Designing a minibinder for Bowdeniella 8-oxo-dGTP diphosphatase

The target is 8-oxo-dGTP diphosphatase from Bowdeniella.

Target sequence: MVLVAAAALLRGSQLLCAQRSAPPELAGLWEFPGGKVEDGEEPRSAAHRELAEELGIEVELGELVVGPNADGSWPVLGDARMLVWRGEVVGGSPAALQDHADVRWVELAEAHTLAWIEVDRPILAALIALAGEESVLQRQDPQRLDQGPRRPTP

Starting binder sequence: MLRLYLVSSEQIEKVIRLAEAYAEEAGERAREVAELLRRELERRRARGEENPPPSLEEEGRRAHGLILSLIYFAFKFGGPEAQEELLRQVREAV

Predicted structure:
Amino acid sequence: MVLVAAAALLRGSQLLCAQRSAPPELAGLWEFPGGKVEDGEEPRSAAHRELAEELGIEVELGELVVGPNADGSWPVLGDARMLVWRGEVVGGSPAALQDHADVRWVELAEAHTLAWIEVDRPILAALIALAGEESVLQRQDPQRLDQGPRRPTP
Amino acid sequence: MLRLYLVSSEQIEKVIRLAEAYAEEAGERAREVAELLRRELERRRARGEENPPPSLEEEGRRAHGLILSLIYFAFKFGGPEAQEELLRQVREAV
Repeated sequence: MVLVAAAALLRGSQLLCAQRSAPPELAGLWEFPGGKVEDGEEPRSAAHRELAEELGIEVELGELVVGPNADGSWPVLGDARMLVWRGEVVGGSPAALQDHADVRWVELAEAHTLAWIEVDRPILAALIALAGEESVLQRQDPQRLDQGPRRPTP
Repeated sequence: MLRLYLVSSEQIEKVIRLAEAYAEEAGERAREVAELLRRELERRRARGEENPPPSLEEEGRRAHGLILSLIYFAFKFGGPEAQEELLRQVREAV
């Protein structure tokens, strides 16, 4: 089994999108940043490692963008699968240090207008739908009981 | 399912180049993908049907991008199972 670990990094309404520099046939296409999980490596650890190497950032990873496989991964081809965590940048400033030509904060609602790697498009669509559902739930329950320690005061 | 009928002959040439770039490492499966696609180009030339209709340009761009990314994943990262699945899909599409 081949596993890719990547992150959907959010800052408010914006998604961090990374533009590939290679191979020449895929150069210029946009993707969720990440990379292959190495032998003996935990998938979340691979995501942290790749983000530090490629973009120079430290991140906090939360929940998966849940895919159709039993482990929440997304099918790519055959036994190749991709795990994508939602998260936030908590250290560093994103920079295209290796493997990318550019990195950019893009409004999530507009991210589909970039030229994406096609295998990532279903994942992007799911992320957009999830964000929309969360906005609707917020309006239906102005006092969200699951927001942890932050509580609204009357 | 790969929809190669939406992909122009020029775009298929790029797909062939990518598959051939991996042939030394990935071996026979990458060569077979390239050969199947070369035969498809020959069939198109014989019929004079090199490009899909302009009305399907966006779908063609998406179909082209998909096969490029699948070749990349199959031969850069994938093992025999991913490579066999790609080959199966290409055989069905040509």

Every structure and binding outcome here is computed rather than measured.

Q: How is proline in place of the binder's Phe77 predicted to affect complex formation?

A: Complex formation is predicted to be strongly disfavoured, and the mutant cannot be placed reliably on the target. Phe77, in the binder's third helix, rests against target Lys36. Proline removes the aromatic ring and lacks a backbone NH, so it may also distort the helix.

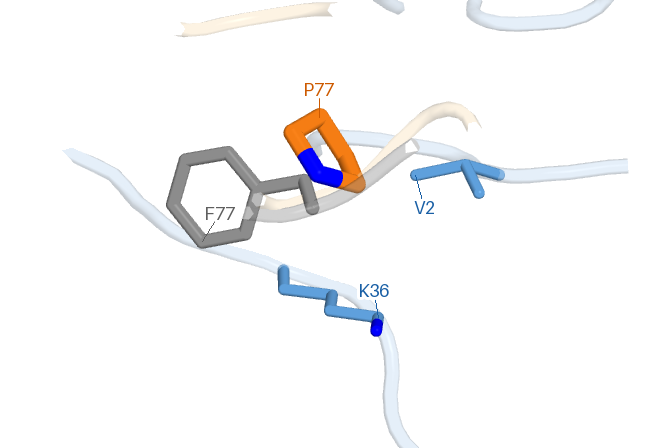
Proline in place of Phe77, overlaid on the earlier pose near target Val2 and Lys36, with the old side chain gray, the new one orange and target residues blue. Here and below, any dashes link polar atoms that lie close in one sampled model; some don't hold up in repeat predictions, and the text doesn't count them.

Q: Suppose you might order the mutant with glutamate in place of Arg62. Is it predicted to bind better or worse than the working design?

A: Neither; predicted binding is about the same. Arg62, in the third helix, touches target Glu118 and Arg121. Glutamate ends the like-charge pairing with Arg121 but only grazes the similarly negative Glu118, perhaps an even trade. Arg62 stays.

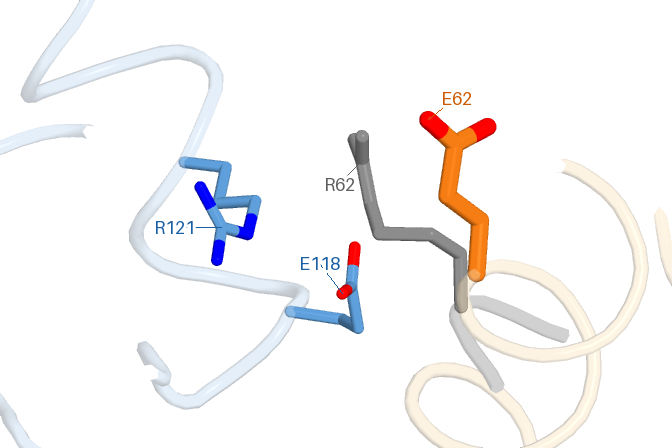
Glutamate in place of Arg62, with target Glu118 and Arg121.

Q: Would isoleucine in place of Leu86 give better or worse predicted binding?

A: Neither; it is about the same. From the fourth helix, both side chains meet target Leu77, which seems to accept either hydrophobic shape. Leu86 stays.

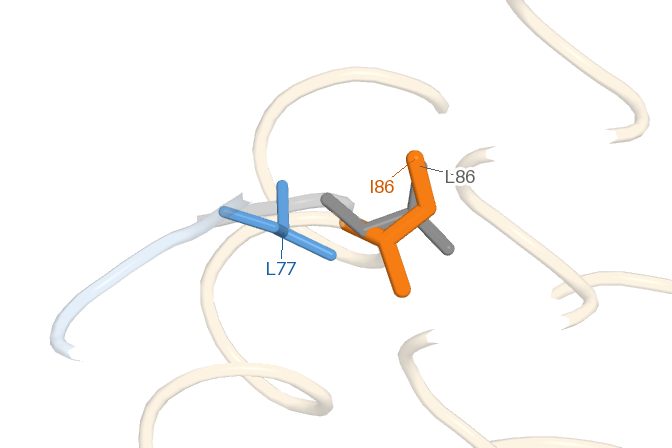
Isoleucine in place of Leu86, with target Leu77.

Q: Would one anticipate weaker predicted binding with arginine in place of Ala82?

A: Yes, much weaker binding is predicted, with no dependable model of the complex. Ala82, in the fourth helix, lies against target Leu77. A long, charged side chain probably fits poorly in this close, nonpolar spot.

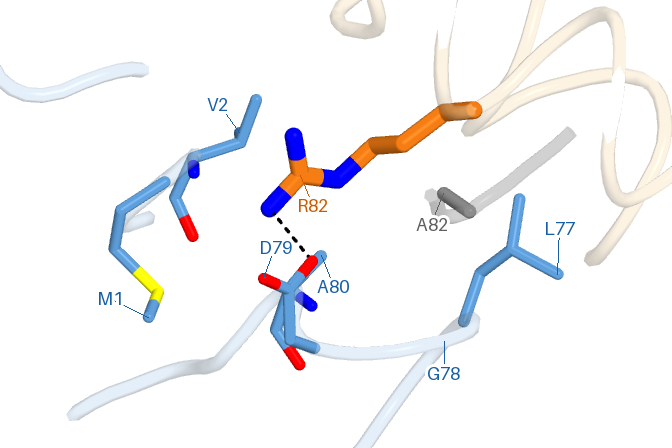
Arginine in place of Ala82, with target Met1, Val2 and Leu77 through Ala80.

Q: What is the predicted effect on complex formation of methionine in place of Ala74?

A: Complex formation is predicted to be favoured. Alanine scarcely reaches target Leu77 from the third helix, whereas methionine settles against both Leu77 and Ala80. Its flexible, nonpolar chain plausibly fills empty space. This mutant becomes the working design.

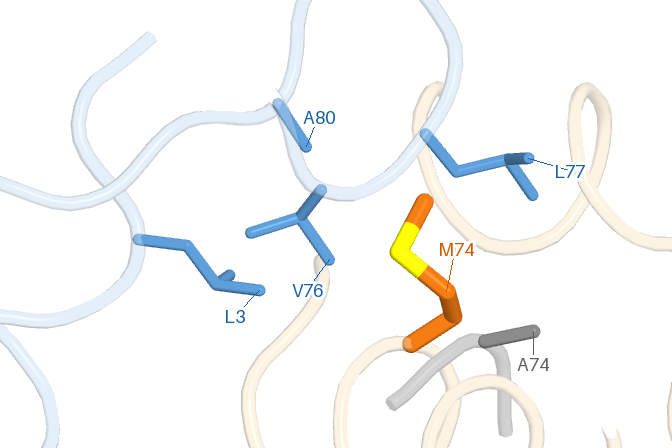
Methionine in place of Ala74, with target Leu3, Val76, Leu77 and Ala80.

Q: You are considering an order for phenylalanine in place of Tyr72. Should predicted binding rise or fall?

A: It rises. This third-helix ring keeps its contacts with target Arg20, Pro23 and Leu26, although the hydrogen bond to Arg20 goes. The hydroxyl may not repay the cost of shedding its water. Binder Phe73 also picks up target Leu3 and Val76 while releasing Ile117. Phe72 joins the working design.

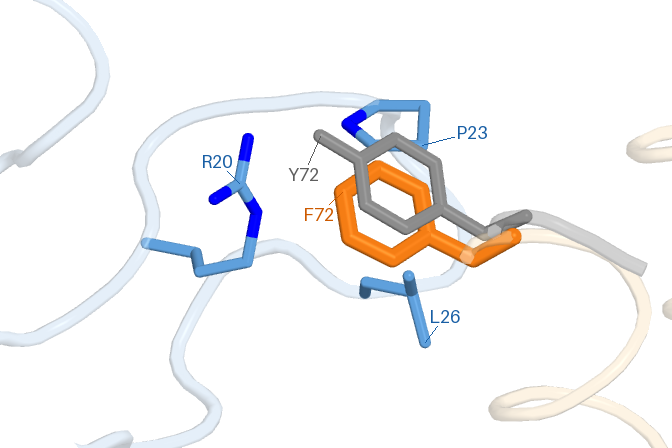
Phenylalanine in place of Tyr72, with target Arg20, Pro23 and Leu26.

Q: Would the mutant with alanine in place of Ser9 be expected to bind better or worse?

A: It is predicted to bind worse than the working design. Neither side chain at this first-helix position makes lasting contact with the target, so direct contacts do not explain the result. Ser9 stays.

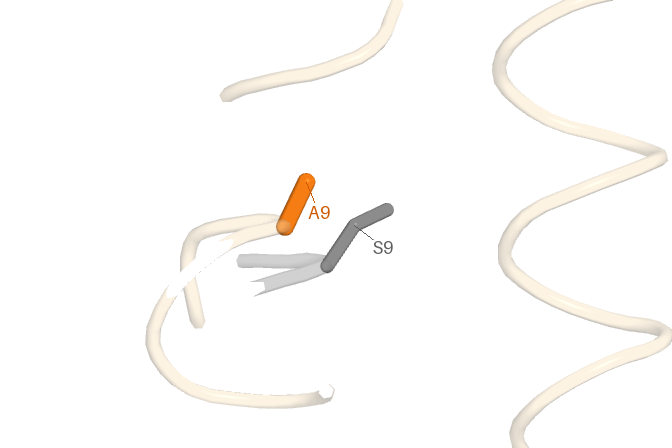
Alanine in place of Ser9, with no target residue near enough to draw.

Q: Would one anticipate weaker predicted binding with arginine in place of Leu18 and valines in place of Ser69 and Leu70?

A: Yes, far weaker binding is predicted, and no reliable binding arrangement emerges. In the working design, first-helix Leu18 meets target Pro23 and Glu25. In the third helix, Ser69 meets target Val119, and Leu70 meets Val76 and Leu77. Arginine adds charge and valine suits helices poorly, but no single mutation can be blamed.

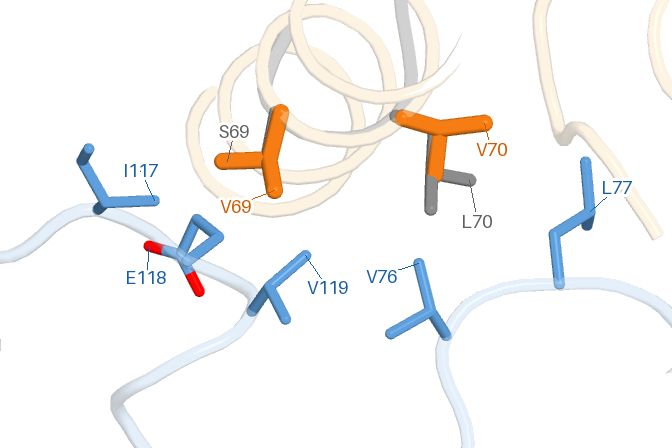
Valines in place of Ser69 and Leu70, overlaid on the earlier pose near target Val76, Leu77 and Ile117 through Val119.

Q: How is histidine in place of Gln89 predicted to affect complex formation?

A: It is predicted to leave complex formation essentially unaffected. Both residues reach target Leu77 from the fourth helix, and their similar size may be what counts. Gln89 stays.

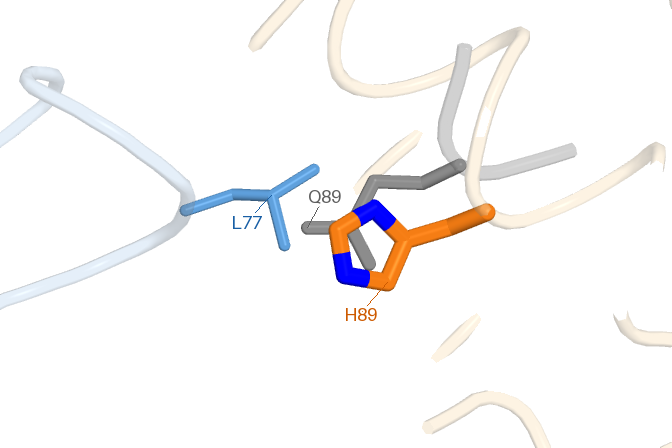
Histidine in place of Gln89, with target Leu77.

Q: Suppose you could order serine in place of Gln89. Is the prediction better or worse than for the working design?

A: Worse; predicted binding drops. Serine only brushes target Leu77, and binder Leu70 loses its contact there too. Since histidine is tolerated, the position appears to need enough length to cover that leucine.

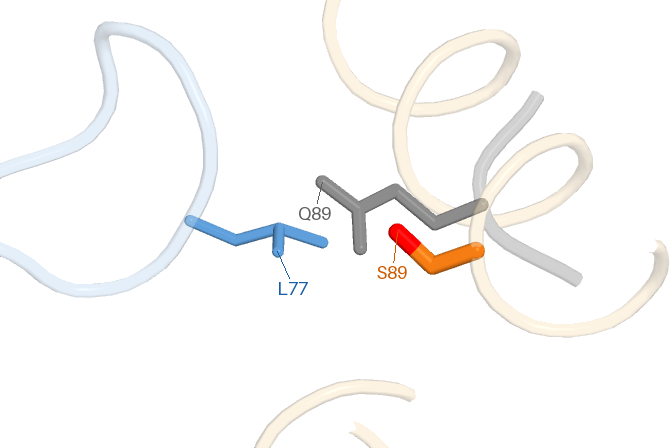
Serine in place of Gln89, with target Leu77.

Q: Would tyrosine in place of Phe73 give better or worse predicted binding?

A: Neither; it is about the same. This third-helix ring still meets target Leu3, Val4, Val76 and Val119, and tyrosine adds contact with Met82 and a hydrogen bond to Asp120. The cost of burying a hydroxyl may offset those gains. The working design is unchanged.

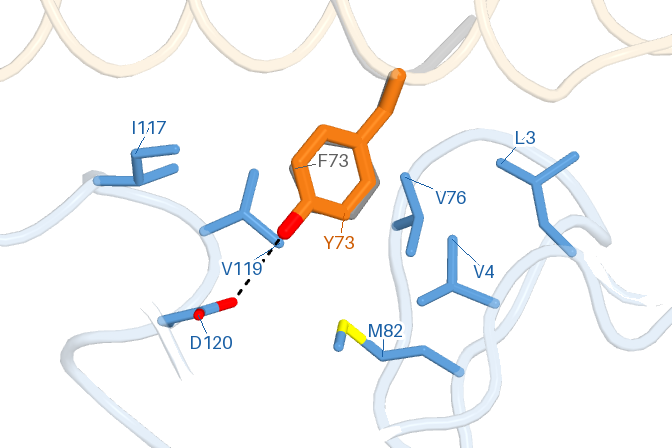
Tyrosine in place of Phe73, with target Leu3, Val4, Val76, Met82, Ile117, Val119 and Asp120.

Q: Would one anticipate weaker predicted binding with histidine in place of Phe72, alanine in place of Met74 and tyrosine in place of Phe77?

A: Yes, weaker binding is predicted. His72 keeps target Leu26 but loses Arg20 and Pro23. Ala74 gives up target Ala80 and hardly reaches Leu77. Tyr77 trades target Leu3 for Gly35 while keeping Val4 and Lys36. Reduced nonpolar packing is a likely cause, and the earlier gain from Met74 suggests its removal contributes.

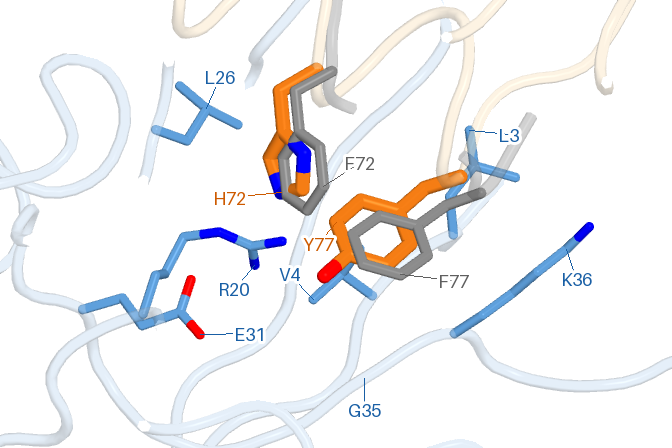
Tyrosine in place of Phe77 and histidine in place of Phe72, with target Leu3, Val4, Arg20, Leu26, Glu31, Gly35 and Lys36.

Q: What is the predicted effect on complex formation of leucine in place of Val15, tyrosine in place of Phe73 and methionine in place of Leu86?

A: Complex formation is predicted to be favoured. Position 15, in the first helix, has no persistent target contact before or after. Tyr73 again adds target Met82 and the hydrogen bond to Asp120, and Met86 keeps target Leu77. Binder Lys14 and Leu68 gain target Glu25, and binder Leu18 gains Leu26, suggesting a subtle repositioning. Tyr73 alone makes little difference, so the gain seems to need at least one of the other mutations. All three enter the working design.

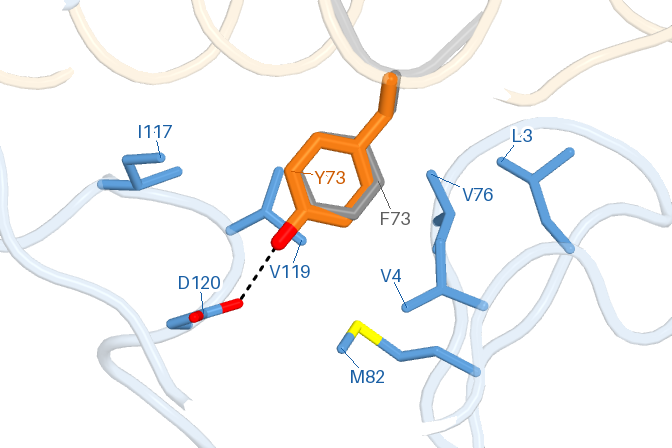
Tyrosine in place of Phe73, shown with target Leu3, Val4, Val76, Met82, Ile117, Val119 and Asp120.

Q: You are weighing an order for histidine in place of Tyr22, glutamine in place of Met74 and tyrosine in place of Phe77. Should predicted binding rise or fall?

A: It falls sharply, and the mutant has no trustworthy placement. First-helix Tyr22 only skims target Pro23, but Met74 covers target Leu77 and Ala80, and Phe77 covers Leu3, Val4 and Lys36. Adding polar groups at these largely hydrophobic contacts may be costly, though the three effects cannot be separated.

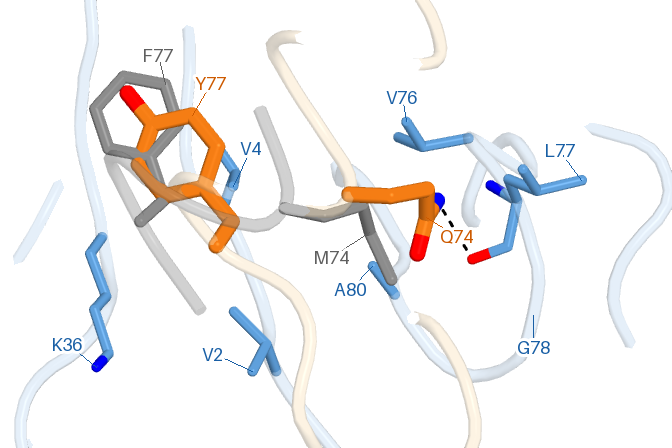
Tyrosine in place of Phe77 and glutamine in place of Met74, with target Val2, Val4, Lys36, Val76 through Gly78 and Ala80.

Q: Would the mutant with tryptophan in place of Leu70 be expected to bind better or worse?

A: It is predicted to bind worse than the working design. Tryptophan keeps target Val76 and Leu77 and adds a hydrogen bond to the Val76 backbone, but loses Val119. Binder Ser69 loses its hydrogen bond to the Val119 backbone, and binder Tyr73 and Phe77 leave target Leu3. The bulky ring probably displaces its neighbours, so Leu70 stays.

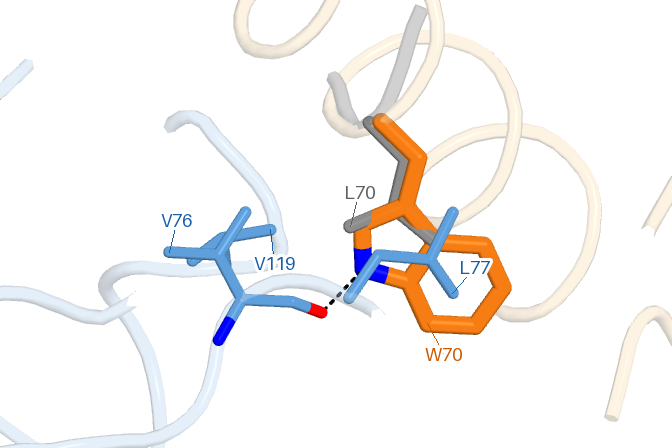
Tryptophan in place of Leu70, with target Val76, Leu77 and Val119.

Q: Would one anticipate weaker predicted binding with asparagine in place of Ser9, isoleucine in place of Tyr73 and alanine in place of Met74?

A: Yes, weaker binding is predicted. Position 9 still makes no regular target contact. Ile73 keeps only target Val76, losing the wider hydrophobic patch and the bond to Asp120, while Ala74 again leaves Ala80 and barely reaches Leu77. A new salt bridge from binder Arg17 to target Glu25 apparently cannot compensate. The mutations are not kept.

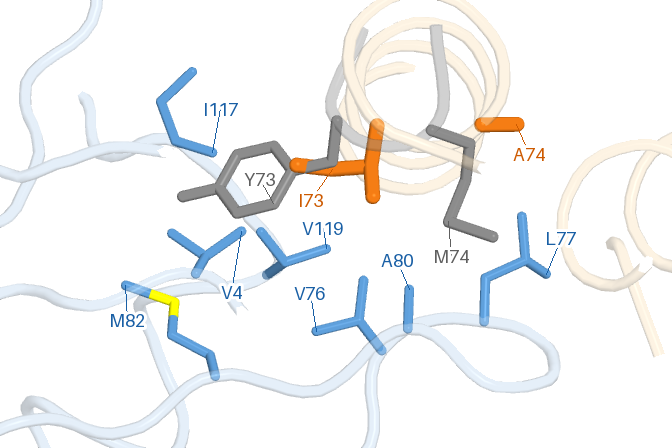
Isoleucine in place of Tyr73 and alanine in place of Met74, with target Val4, Val76, Leu77, Ala80, Met82, Ile117 and Val119.

The best design overall carries Leu15, Phe72, Tyr73, Met74 and Met86. It has a confidently modelled interface and is predicted to bind far better than the starting binder.

Final binder sequence: MLRLYLVSSEQIEKLIRLAEAYAEEAGERAREVAELLRRELERRRARGEENPPPSLEEEGRRAHGLILSLIFYMFKFGGPEAQEEMLRQVREAV

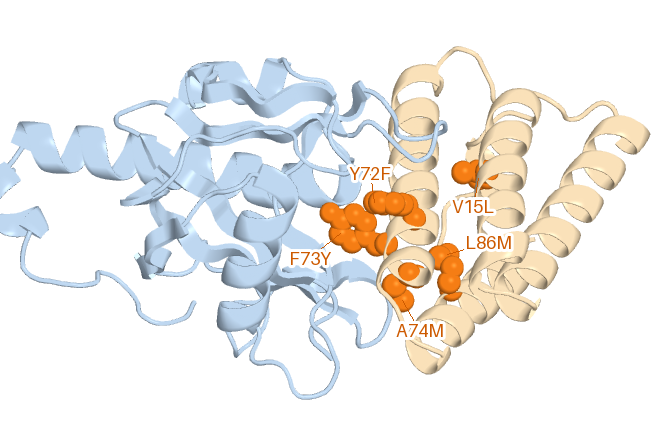
The final complex, with the target pale blue, the binder pale orange and side chains that differ from the start as orange spheres.

Against this target, the predictions favour a largely hydrophobic interface carried by the binder's third helix. They favour phenylalanine at 72 against target Arg20, Pro23 and Leu26, and phenylalanine or tyrosine at 73 against Leu3, Val4, Val76 and Val119, with Phe77 retained beside Lys36. Target Leu77 is best surrounded by leucine at 70, methionine at 74, a hydrophobic residue at 86 and a side chain with the reach of glutamine or histidine at 89. Binder Leu18 and Leu68 cover target Glu25 and Leu26, and binder Ser69 bonds to the target's Val119 backbone.

The predictions disfavour proline at 77, arginine at 82, tryptophan at 70, serine at 89 and, for unclear reasons, alanine at 9. Combinations that shrink the side chains at 72 to 74 or make Met74 polar also fare poorly. Overall, well-fitted nonpolar packing is favoured more consistently than an extra hydrogen bond.